The binder, an antibody Fv, covers a surface of a bacterial ASCH domain-containing protein where strands, loops and short stretches of helix meet. Lysines and arginines are plentiful there, interspersed with aspartates, leucines and prolines. All structures and effects on binding described here are computed by a structure prediction model, so they are presumably reasonable estimates, but none has been measured.

Target sequence: MEHKMKLLPEPFELIKTRKKVIEVRLNDEKRQKIKIGDTIVFSKLPDLNEKLRVKVVGLLHYETFEQLYRDIPFKYFGREGKTLEWMLESTYKIYTREQERKYGVLGIRIELLE

Starting design: VH: QVQLQESGPGLVKPSETLSLTCTVSGGSGDRTLYSWGWIRQPPGKGLEWIGSIDEDGKTNYNPSLKSRVTISVDTSKNQFSLKMNSMTAADTAVYYCAREPGGDSSSELLYILGLFDYWGQGTLVTVSS VL: QSALTQPPSVSGAPGQRVAISCTGSSARFGGHMSVHWYQQLPRTAPKLLIYGGDLRASGVPDRFSGSQSGTSASLVITGLQPEDEADYFCQSFDSSLGALVFGTGTKVTVL

Folding the sequences together gives this model.
Amino acid sequence: MEHKMKLLPEPFELIKTRKKVIEVRLNDEKRQKIKIGDTIVFSKLPDLNEKLRVKVVGLLHYETFEQLYRDIPFKYFGREGKTLEWMLESTYKIYTREQERKYGVLGIRIELLE
Amino acid sequence: QVQLQESGPGLVKPSETLSLTCTVSGGSGDRTLYSWGWIRQPPGKGLEWIGSIDEDGKTNYNPSLKSRVTISVDTSKNQFSLKMNSMTAADTAVYYCAREPGGDSSSELLYILGLFDYWGQGTLVTVSS
Amino acid sequence: QSALTQPPSVSGAPGQRVAISCTGSSARFGGHMSVHWYQQLPRTAPKLLIYGGDLRASGVPDRFSGSQSGTSASLVITGLQPEDEADYFCQSFDSSLGALVFGTGTKVTVL
């Protein structure tokens, strides 16, 4: 199955250069449909012209972003050297704590396709 | 490069319905990834969001206008439309259509909500008897 | 409608720095909501400059920069040029209204 998702420019480039191998999202209704072996097509914001295709090779479920960030080395997100405080601050610019409580968190382990 | 073009009457009588169409052409992206918005600007004044629609037909309207606005999409013609009932002189404005690359509400909505990356030229609509 | 507050005008000589503030109501639009900025040249449609508070749209010179904190955002133009003379609008989502709202607009004049 193929899923379509959008990325801000920096995370997009991190995946393109293989520095980022885990994408982190809320485990909302759309993400709950993702299965291991599926394909994701990422489109680069804002014009959505540049694309990357990846294979889903793992799914990691957590209740909070903090649990995920304490469990996984930051290099897997392309964020080696960042502090936990930096990671959480950056995350909550995108998501609310209310959304986190409602949906929980999904780590999507990906492998870049050609 | 994507292009948006508004079309419709430039003059509307008071109490009548405005009907505008935006035709989308060009661009290489998957149009199902986008929402489409209507924004207006009274002469010499600021911008007001009217509403948006995605390719599935889901709408969001400015609550102040919701009772008299309908936005629809025709994907087979690459068009989306605005109807606004009960026009008054206060509705005289330039009407713009615009493309909104925003994501779904659960993952990208708050960060890129209301992002309008390409706009039409605008069309002046005058409400006069 | 509730609008984001901007100064009506700012001015500067060529090469100077100008800053445009954008202030929300007491609503918490800057917490997890982003501010977008548009340039409107005379008698033209708005053009996206900055999205997500600090990201430049394609083709926008790096003399344009944005920031946001709390209920406030700022657009800064350094190295001001004659072609920068335009109206500038901020825009965000107002959760208390449930609506997208634009700022009151700022006219930048190049002296």

Residues are numbered sequentially along each chain, without a standard antibody numbering scheme. Each variant is made from the best design so far and compared with it.

## Heavy-chain S107G

Heavy-chain S107, in CDR-H3, only grazes target D28, R31, I94 and Y95. Replacing it with glycine is predicted to leave binding unchanged, and the starting design is kept. The glycine lies loosely beside target L26 and Q99, which suggests that the serine hydroxyl contributes little at this stage.

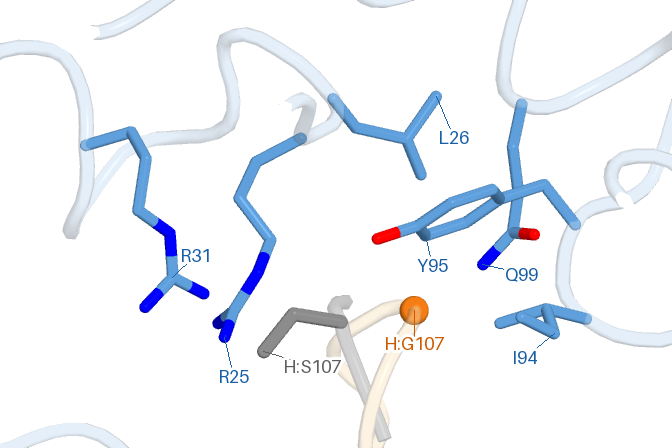
Heavy-chain S107G near target R25, L26, R31, I94, Y95 and Q99, with the old side chain in gray, the new one in orange and target residues in blue. Here and below, any dashes link polar atoms that lie close in one sampled model; only those that persist from model to model count as bonds in the text.

## Heavy-chain S28N

In CDR-H1, heavy-chain S28 makes only glancing contact with target N49. The predicted effect of asparagine here is neutral, and the substitution is dropped. Although its amide could form hydrogen bonds, the new residue engages N49 no more closely than serine does.

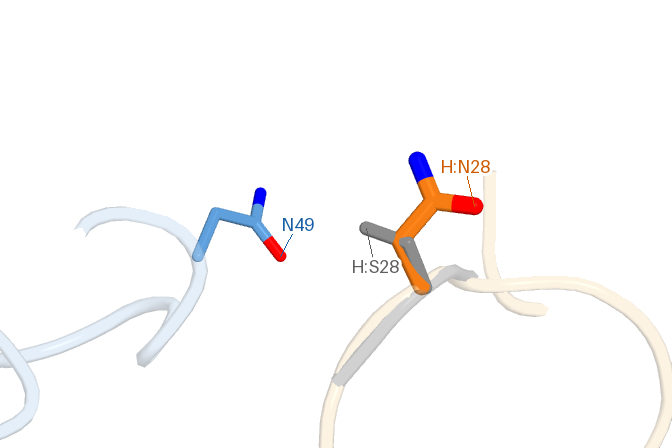
Heavy-chain S28N beside target N49.

## Heavy-chain S28T

The same serine, at the fringe of target N49, now becomes threonine. Predicted binding stays where it was, so serine remains. Threonine also just brushes N49, and the position seems too peripheral to distinguish among small polar side chains.

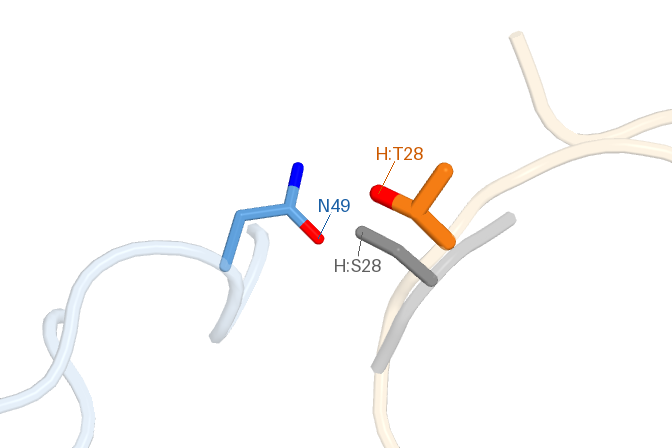
Heavy-chain S28T beside target N49.

## Heavy-chain G103L and light-chain A57R

This variant combines heavy-chain G103L in CDR-H3 with light-chain A57R in CDR-L2. The glycine skims target K6, while the alanine has no persistent contact. The pair is predicted to strengthen binding, and both substitutions are carried forward.

Neither new side chain holds a lasting contact with the target. Elsewhere, heavy-chain P101 leaves target P46 to rest against K6 and L45, heavy-chain S105 gains a hydrogen bond to target D28, and heavy-chain L33 and P101 lose their backbone hydrogen bonds to K6. Replacing a flexible glycine may reshape CDR-H3, but the contacts do not clearly explain the gain, and neither substitution can be credited alone.

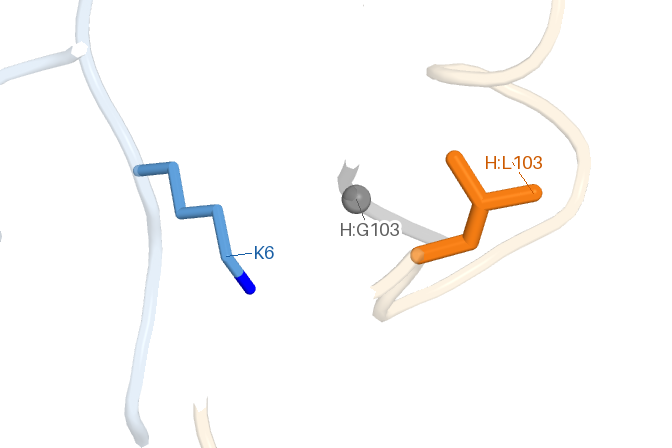
Heavy-chain G103L with target K6.

## Heavy-chain L115R and light-chain Y51R

Heavy-chain L115 in CDR-H3 and light-chain Y51 in the framework both lie against target P46, and both are changed to arginine. The predicted effect is strongly negative, and the variant is discarded.

Heavy-chain R115 hardly reaches P46, light-chain R51 has no consistent contact, and the binder shifts on the target. CDR-H1 gains hydrogen bonds, but heavy-chain P101 parts from target K6 and L45, and heavy-chain D104 no longer lies against target K30. Charged side chains are probably poor partners for the nonpolar proline ring, although this variant cannot apportion the loss between them.

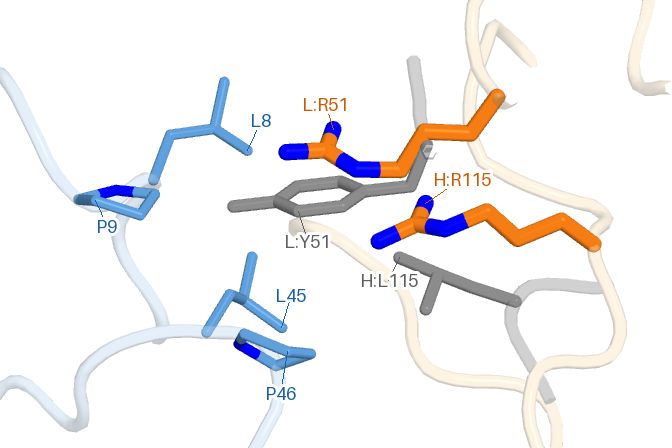
Light-chain Y51R and heavy-chain L115R around target L8, P9, L45 and P46.

## Heavy-chain D117A

Near the end of CDR-H3, heavy-chain D117 sits at the margin of target P46 and D47. Shortening it to alanine is predicted to strengthen binding, and this variant becomes the best design so far.

The alanine nestles against P46, and neighbouring heavy-chain Y118 gains a hydrogen bond to D47. Heavy-chain P101 takes up contact with target L48 as heavy-chain L33 leaves it, while heavy-chain Y34 loses its bond to the D47 backbone. The likely benefit is twofold: a carboxylate is removed from beside the acidic D47, and the proline receives a small nonpolar neighbour.

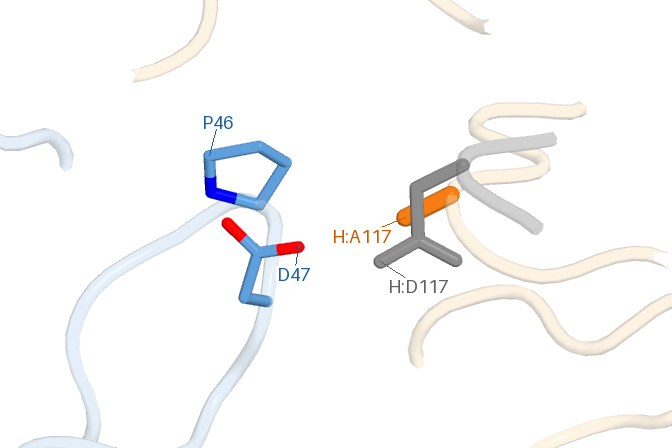
Heavy-chain D117A next to target P46 and D47.

## Heavy-chain T32S and light-chain G31P

Heavy-chain T32S alters a CDR-H1 residue that lightly touches target K4, and light-chain G31P alters a CDR-L1 residue with no regular contact. Together they make no appreciable difference to predicted binding, and neither is retained. The serine remains marginal to K4, and the proline merely approaches target Y92, K93 and I94, presumably too loosely to bury much surface.

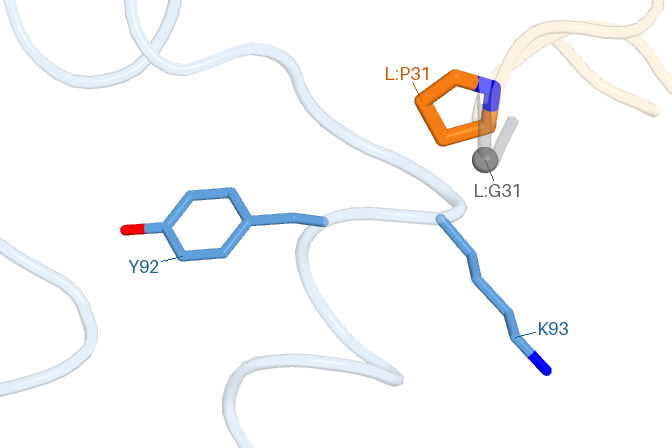
Light-chain G31P near target Y92 and K93.

## Heavy-chain L115G

Here heavy-chain L115, which rests on target P46, is reduced to glycine. This is predicted to weaken binding greatly, so leucine stays.

The glycine is out of contact with the target, and the disturbance spreads. Heavy-chain A117 loses target P46, heavy-chain P101 loses L48 and light-chain L55 loses L8, although light-chain Y51 picks up L45. The leucine therefore appears both to cover the proline and to support the packing around it.

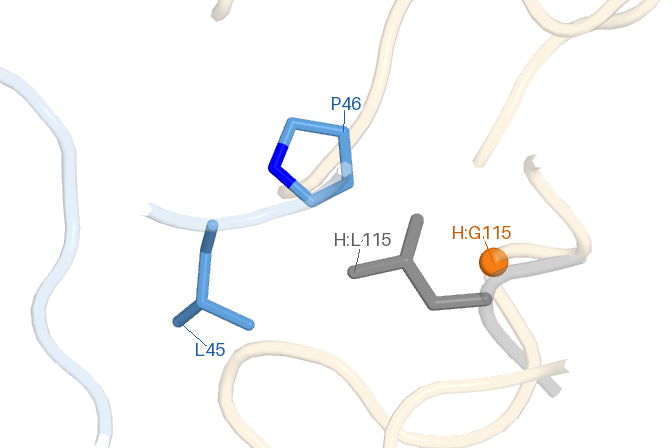
Heavy-chain L115G with target L45 and P46.

## Heavy-chain S105G and light-chain Y51L

Heavy-chain S105, which hydrogen-bonds to target D28 and R31, becomes glycine, and light-chain Y51, which spans target P9 and P46, becomes leucine. The predicted effect is negative, and the best design so far stands.

The glycine lacks both hydrogen bonds, and the leucine reaches P46 but not P9. Light-chain R57 moves against P46, while light-chain L55 separates from target L8. The missing hydroxyl, the smaller cover over the prolines, or both could account for the decline.

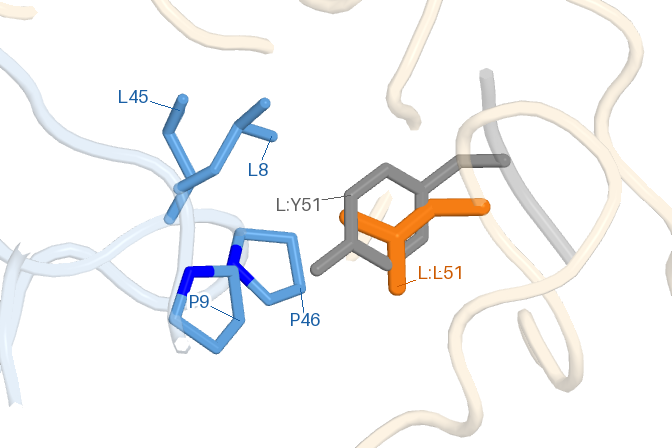
Light-chain Y51L among target L8, P9, L45 and P46.

## Light-chain M33L

Light-chain M33, in CDR-L1, leans against target K93. With leucine in its place, binding is predicted to be about the same, and methionine is kept. The shorter, branched side chain no longer maintains the contact, so packing against this lysine seems to be worth little.

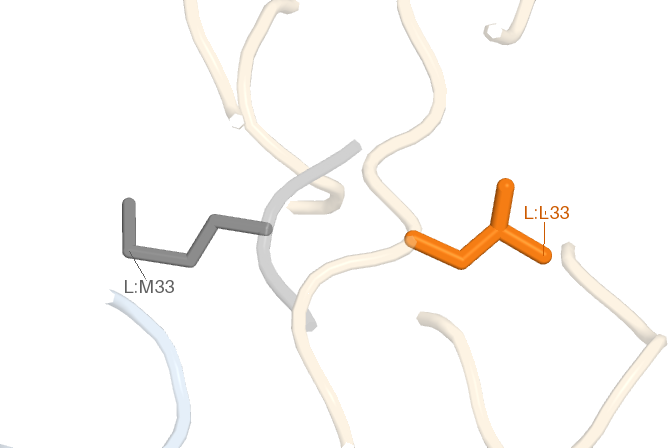
Light-chain M33L, with the old binder laid onto the new pose and no target residue close enough to be drawn.

## Heavy-chain L115R

Arginine again replaces heavy-chain L115 over target P46, this time with light-chain Y51 intact. Predicted binding weakens sharply, and the substitution is rejected.

The arginine only skirts target L45 and P46. Heavy-chain I112 loses L45, heavy-chain A117 loses P46 and light-chain L55 loses L8. This substitution is thus sufficient for a large predicted loss by itself. Since both glycine and arginine fare badly, the position probably needs bulk that is also nonpolar.

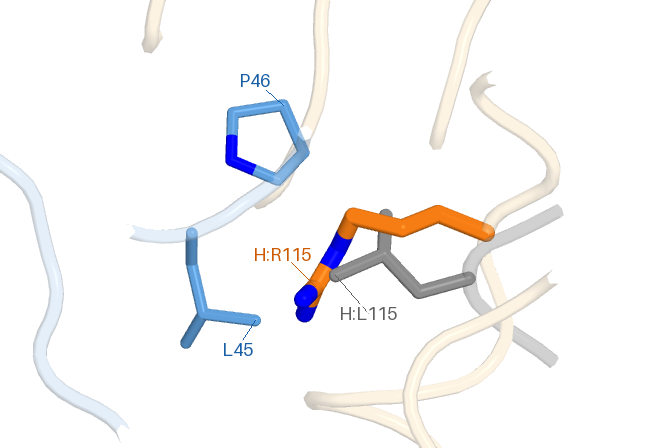
Heavy-chain L115R with target L45 and P46.

## Heavy-chain Y34N and E108R

Heavy-chain Y34, in CDR-H1, lies against target L48, and heavy-chain E108, in CDR-H3, forms salt bridges with target R25 and R31. Changing them to asparagine and arginine, respectively, is predicted to weaken binding, and neither change is adopted.

The asparagine retains only slight contact with L48, and the arginine ends up loosely beside target Q99. Heavy-chain S105 loses its hydrogen bonds to target D28 and R31, while heavy-chain D104 comes close to the like charge of D28. Repulsion from the target arginines may displace the loop, but the lost aromatic packing could matter as well.

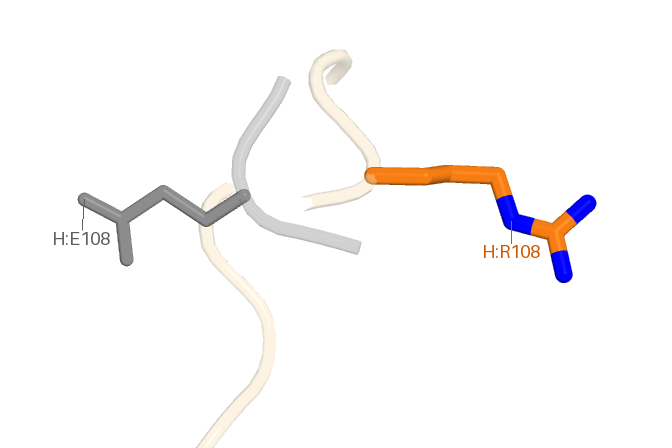
Heavy-chain E108R, with the old binder laid onto the new pose and no target residue near enough to be shown.

## Heavy-chain Y111M

The ring of heavy-chain Y111, in CDR-H3, contacts target L8, L45 and I94. Exchanging it for methionine has a neutral predicted effect, and tyrosine is retained. Methionine makes only light contact with target L8, K93 and I94, while heavy-chain S106 gains a backbone hydrogen bond to target Q99. That bond may offset the looser packing, or the ring may simply be dispensable.

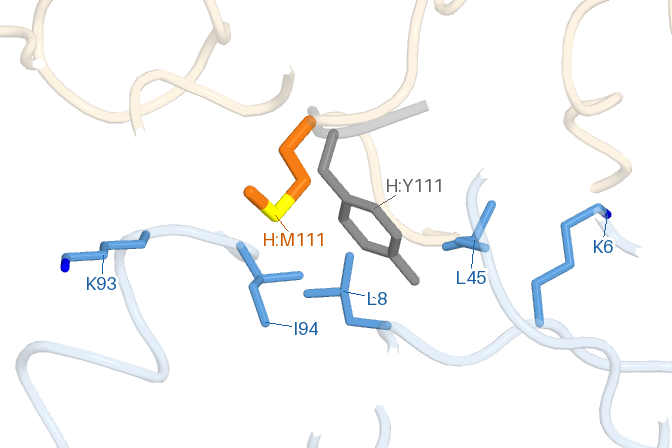
Heavy-chain Y111M with target K6, L8, L45, K93 and I94.

## Heavy-chain R99Y and light-chain H32T

Heavy-chain R99Y replaces an arginine at the base of CDR-H3 that hydrogen-bonds to the backbone of target D47. It is paired with light-chain H32T, at a CDR-L1 position just within reach of target Y92 and K93. The variant is predicted to weaken binding substantially and is set aside.

The tyrosine makes no sustained contact, whereas the threonine settles against target Y95 and T96. Heavy-chain A117 also loses target P46, and heavy-chain Y111 loses L45. Loss of the arginine's hold on this target loop is a plausible cause, though the light-chain substitution cannot be excluded.

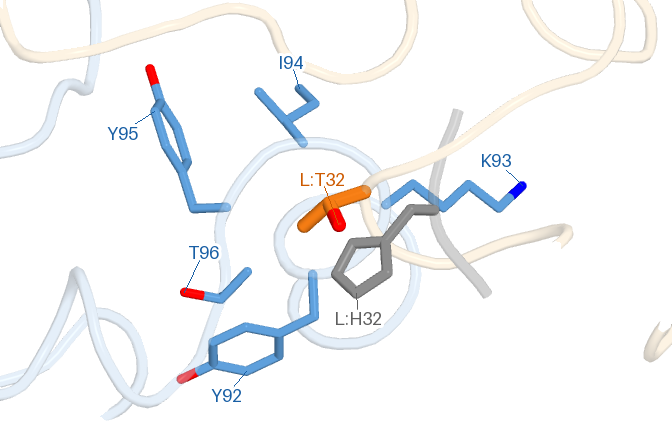
Light-chain H32T near target Y92, K93, I94, Y95 and T96.

## Heavy-chain E108Y and L110R

Two CDR-H3 residues change together: heavy-chain E108, salt-bridged to target R25 and R31, becomes tyrosine, and heavy-chain L110, which rests against target I94, becomes arginine. The predicted effect is positive, and both substitutions are kept.

The tyrosine fits among target K6, L7, L8, R25 and I94, and the arginine hydrogen-bonds to the backbone of target K93. The nearby polar contacts rearrange, with heavy-chain D104 and S106 gaining hydrogen bonds to target R31 and D28, respectively, as S105 and S107 each give one up. An aromatic ring may fill this partly nonpolar site better than glutamate, so a negative charge is evidently not required here. The separate contributions of the substitutions remain unknown.

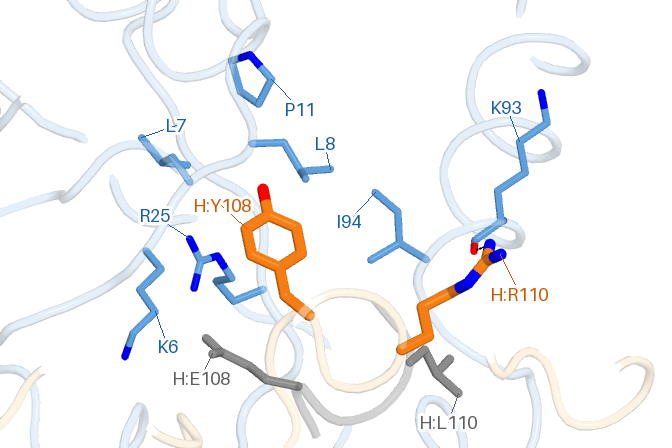
Heavy-chain E108Y and L110R with target K6, L7, L8, P11, R25, K93 and I94.

## Heavy-chain G102A

Heavy-chain G102, in CDR-H3, forms a backbone hydrogen bond with target K6. Alanine is predicted neither to strengthen nor to weaken binding, so glycine remains. The hydrogen bond survives, as is reasonable for a main-chain interaction, and heavy-chain D104 loses its salt bridge to target R25 without apparent cost.

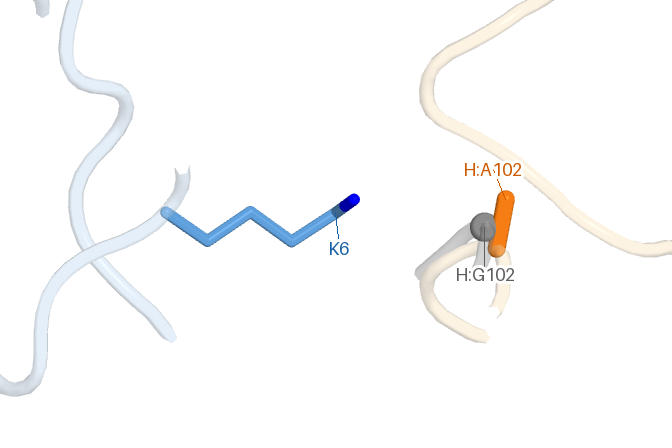
Heavy-chain G102A beside target K6.

## The resulting design and what the target favors

The best design overall carries heavy-chain G103L, E108Y, L110R and D117A, together with light-chain A57R. It is predicted to bind far more strongly than the starting design, and its interface is modelled with confidence.

Final design: VH: QVQLQESGPGLVKPSETLSLTCTVSGGSGDRTLYSWGWIRQPPGKGLEWIGSIDEDGKTNYNPSLKSRVTISVDTSKNQFSLKMNSMTAADTAVYYCAREPGLDSSSYLRYILGLFAYWGQGTLVTVSS VL: QSALTQPPSVSGAPGQRVAISCTGSSARFGGHMSVHWYQQLPRTAPKLLIYGGDLRRSGVPDRFSGSQSGTSASLVITGLQPEDEADYFCQSFDSSLGALVFGTGTKVTVL

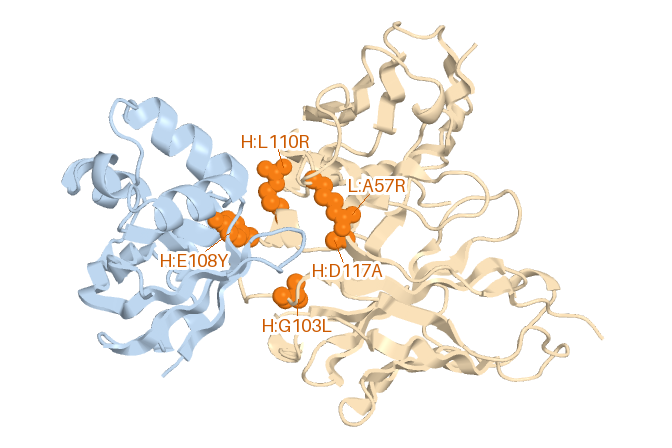
The whole final complex, with the target in pale blue, the binder in pale orange and the side chains that differ from the start as orange spheres.

The predictions most clearly favor nonpolar cover for target P46: leucine at heavy-chain 115, with a small uncharged residue at 117 and light-chain L48 and Y51 alongside. Target D47 is met by hydrogen bonds from heavy-chain R99 and Y118 and a salt bridge from light-chain R57, while heavy-chain Y34 and P101 cover target L48.

Around target K6, L8, R25 and I94, the favored design places tyrosine at heavy-chain 108, accompanied by an arginine at 110 that reaches the K93 backbone. The charged patch of target R25, D28 and R31 is served by heavy-chain D104 and the serines at 105 to 107, and target K4 pairs with heavy-chain D30. Heavy-chain 28, 102, 107 and 111 and light-chain 33 tolerate the substitutions tried, without predicted gain.

The predictions argue against glycine or arginine at heavy-chain 115, and against aspartate at 117 beside target D47. With less certainty, because the substitutions came in pairs, they also discourage arginine at heavy-chain 108 and the replacement of heavy-chain Y34, R99 or S105 or of light-chain Y51.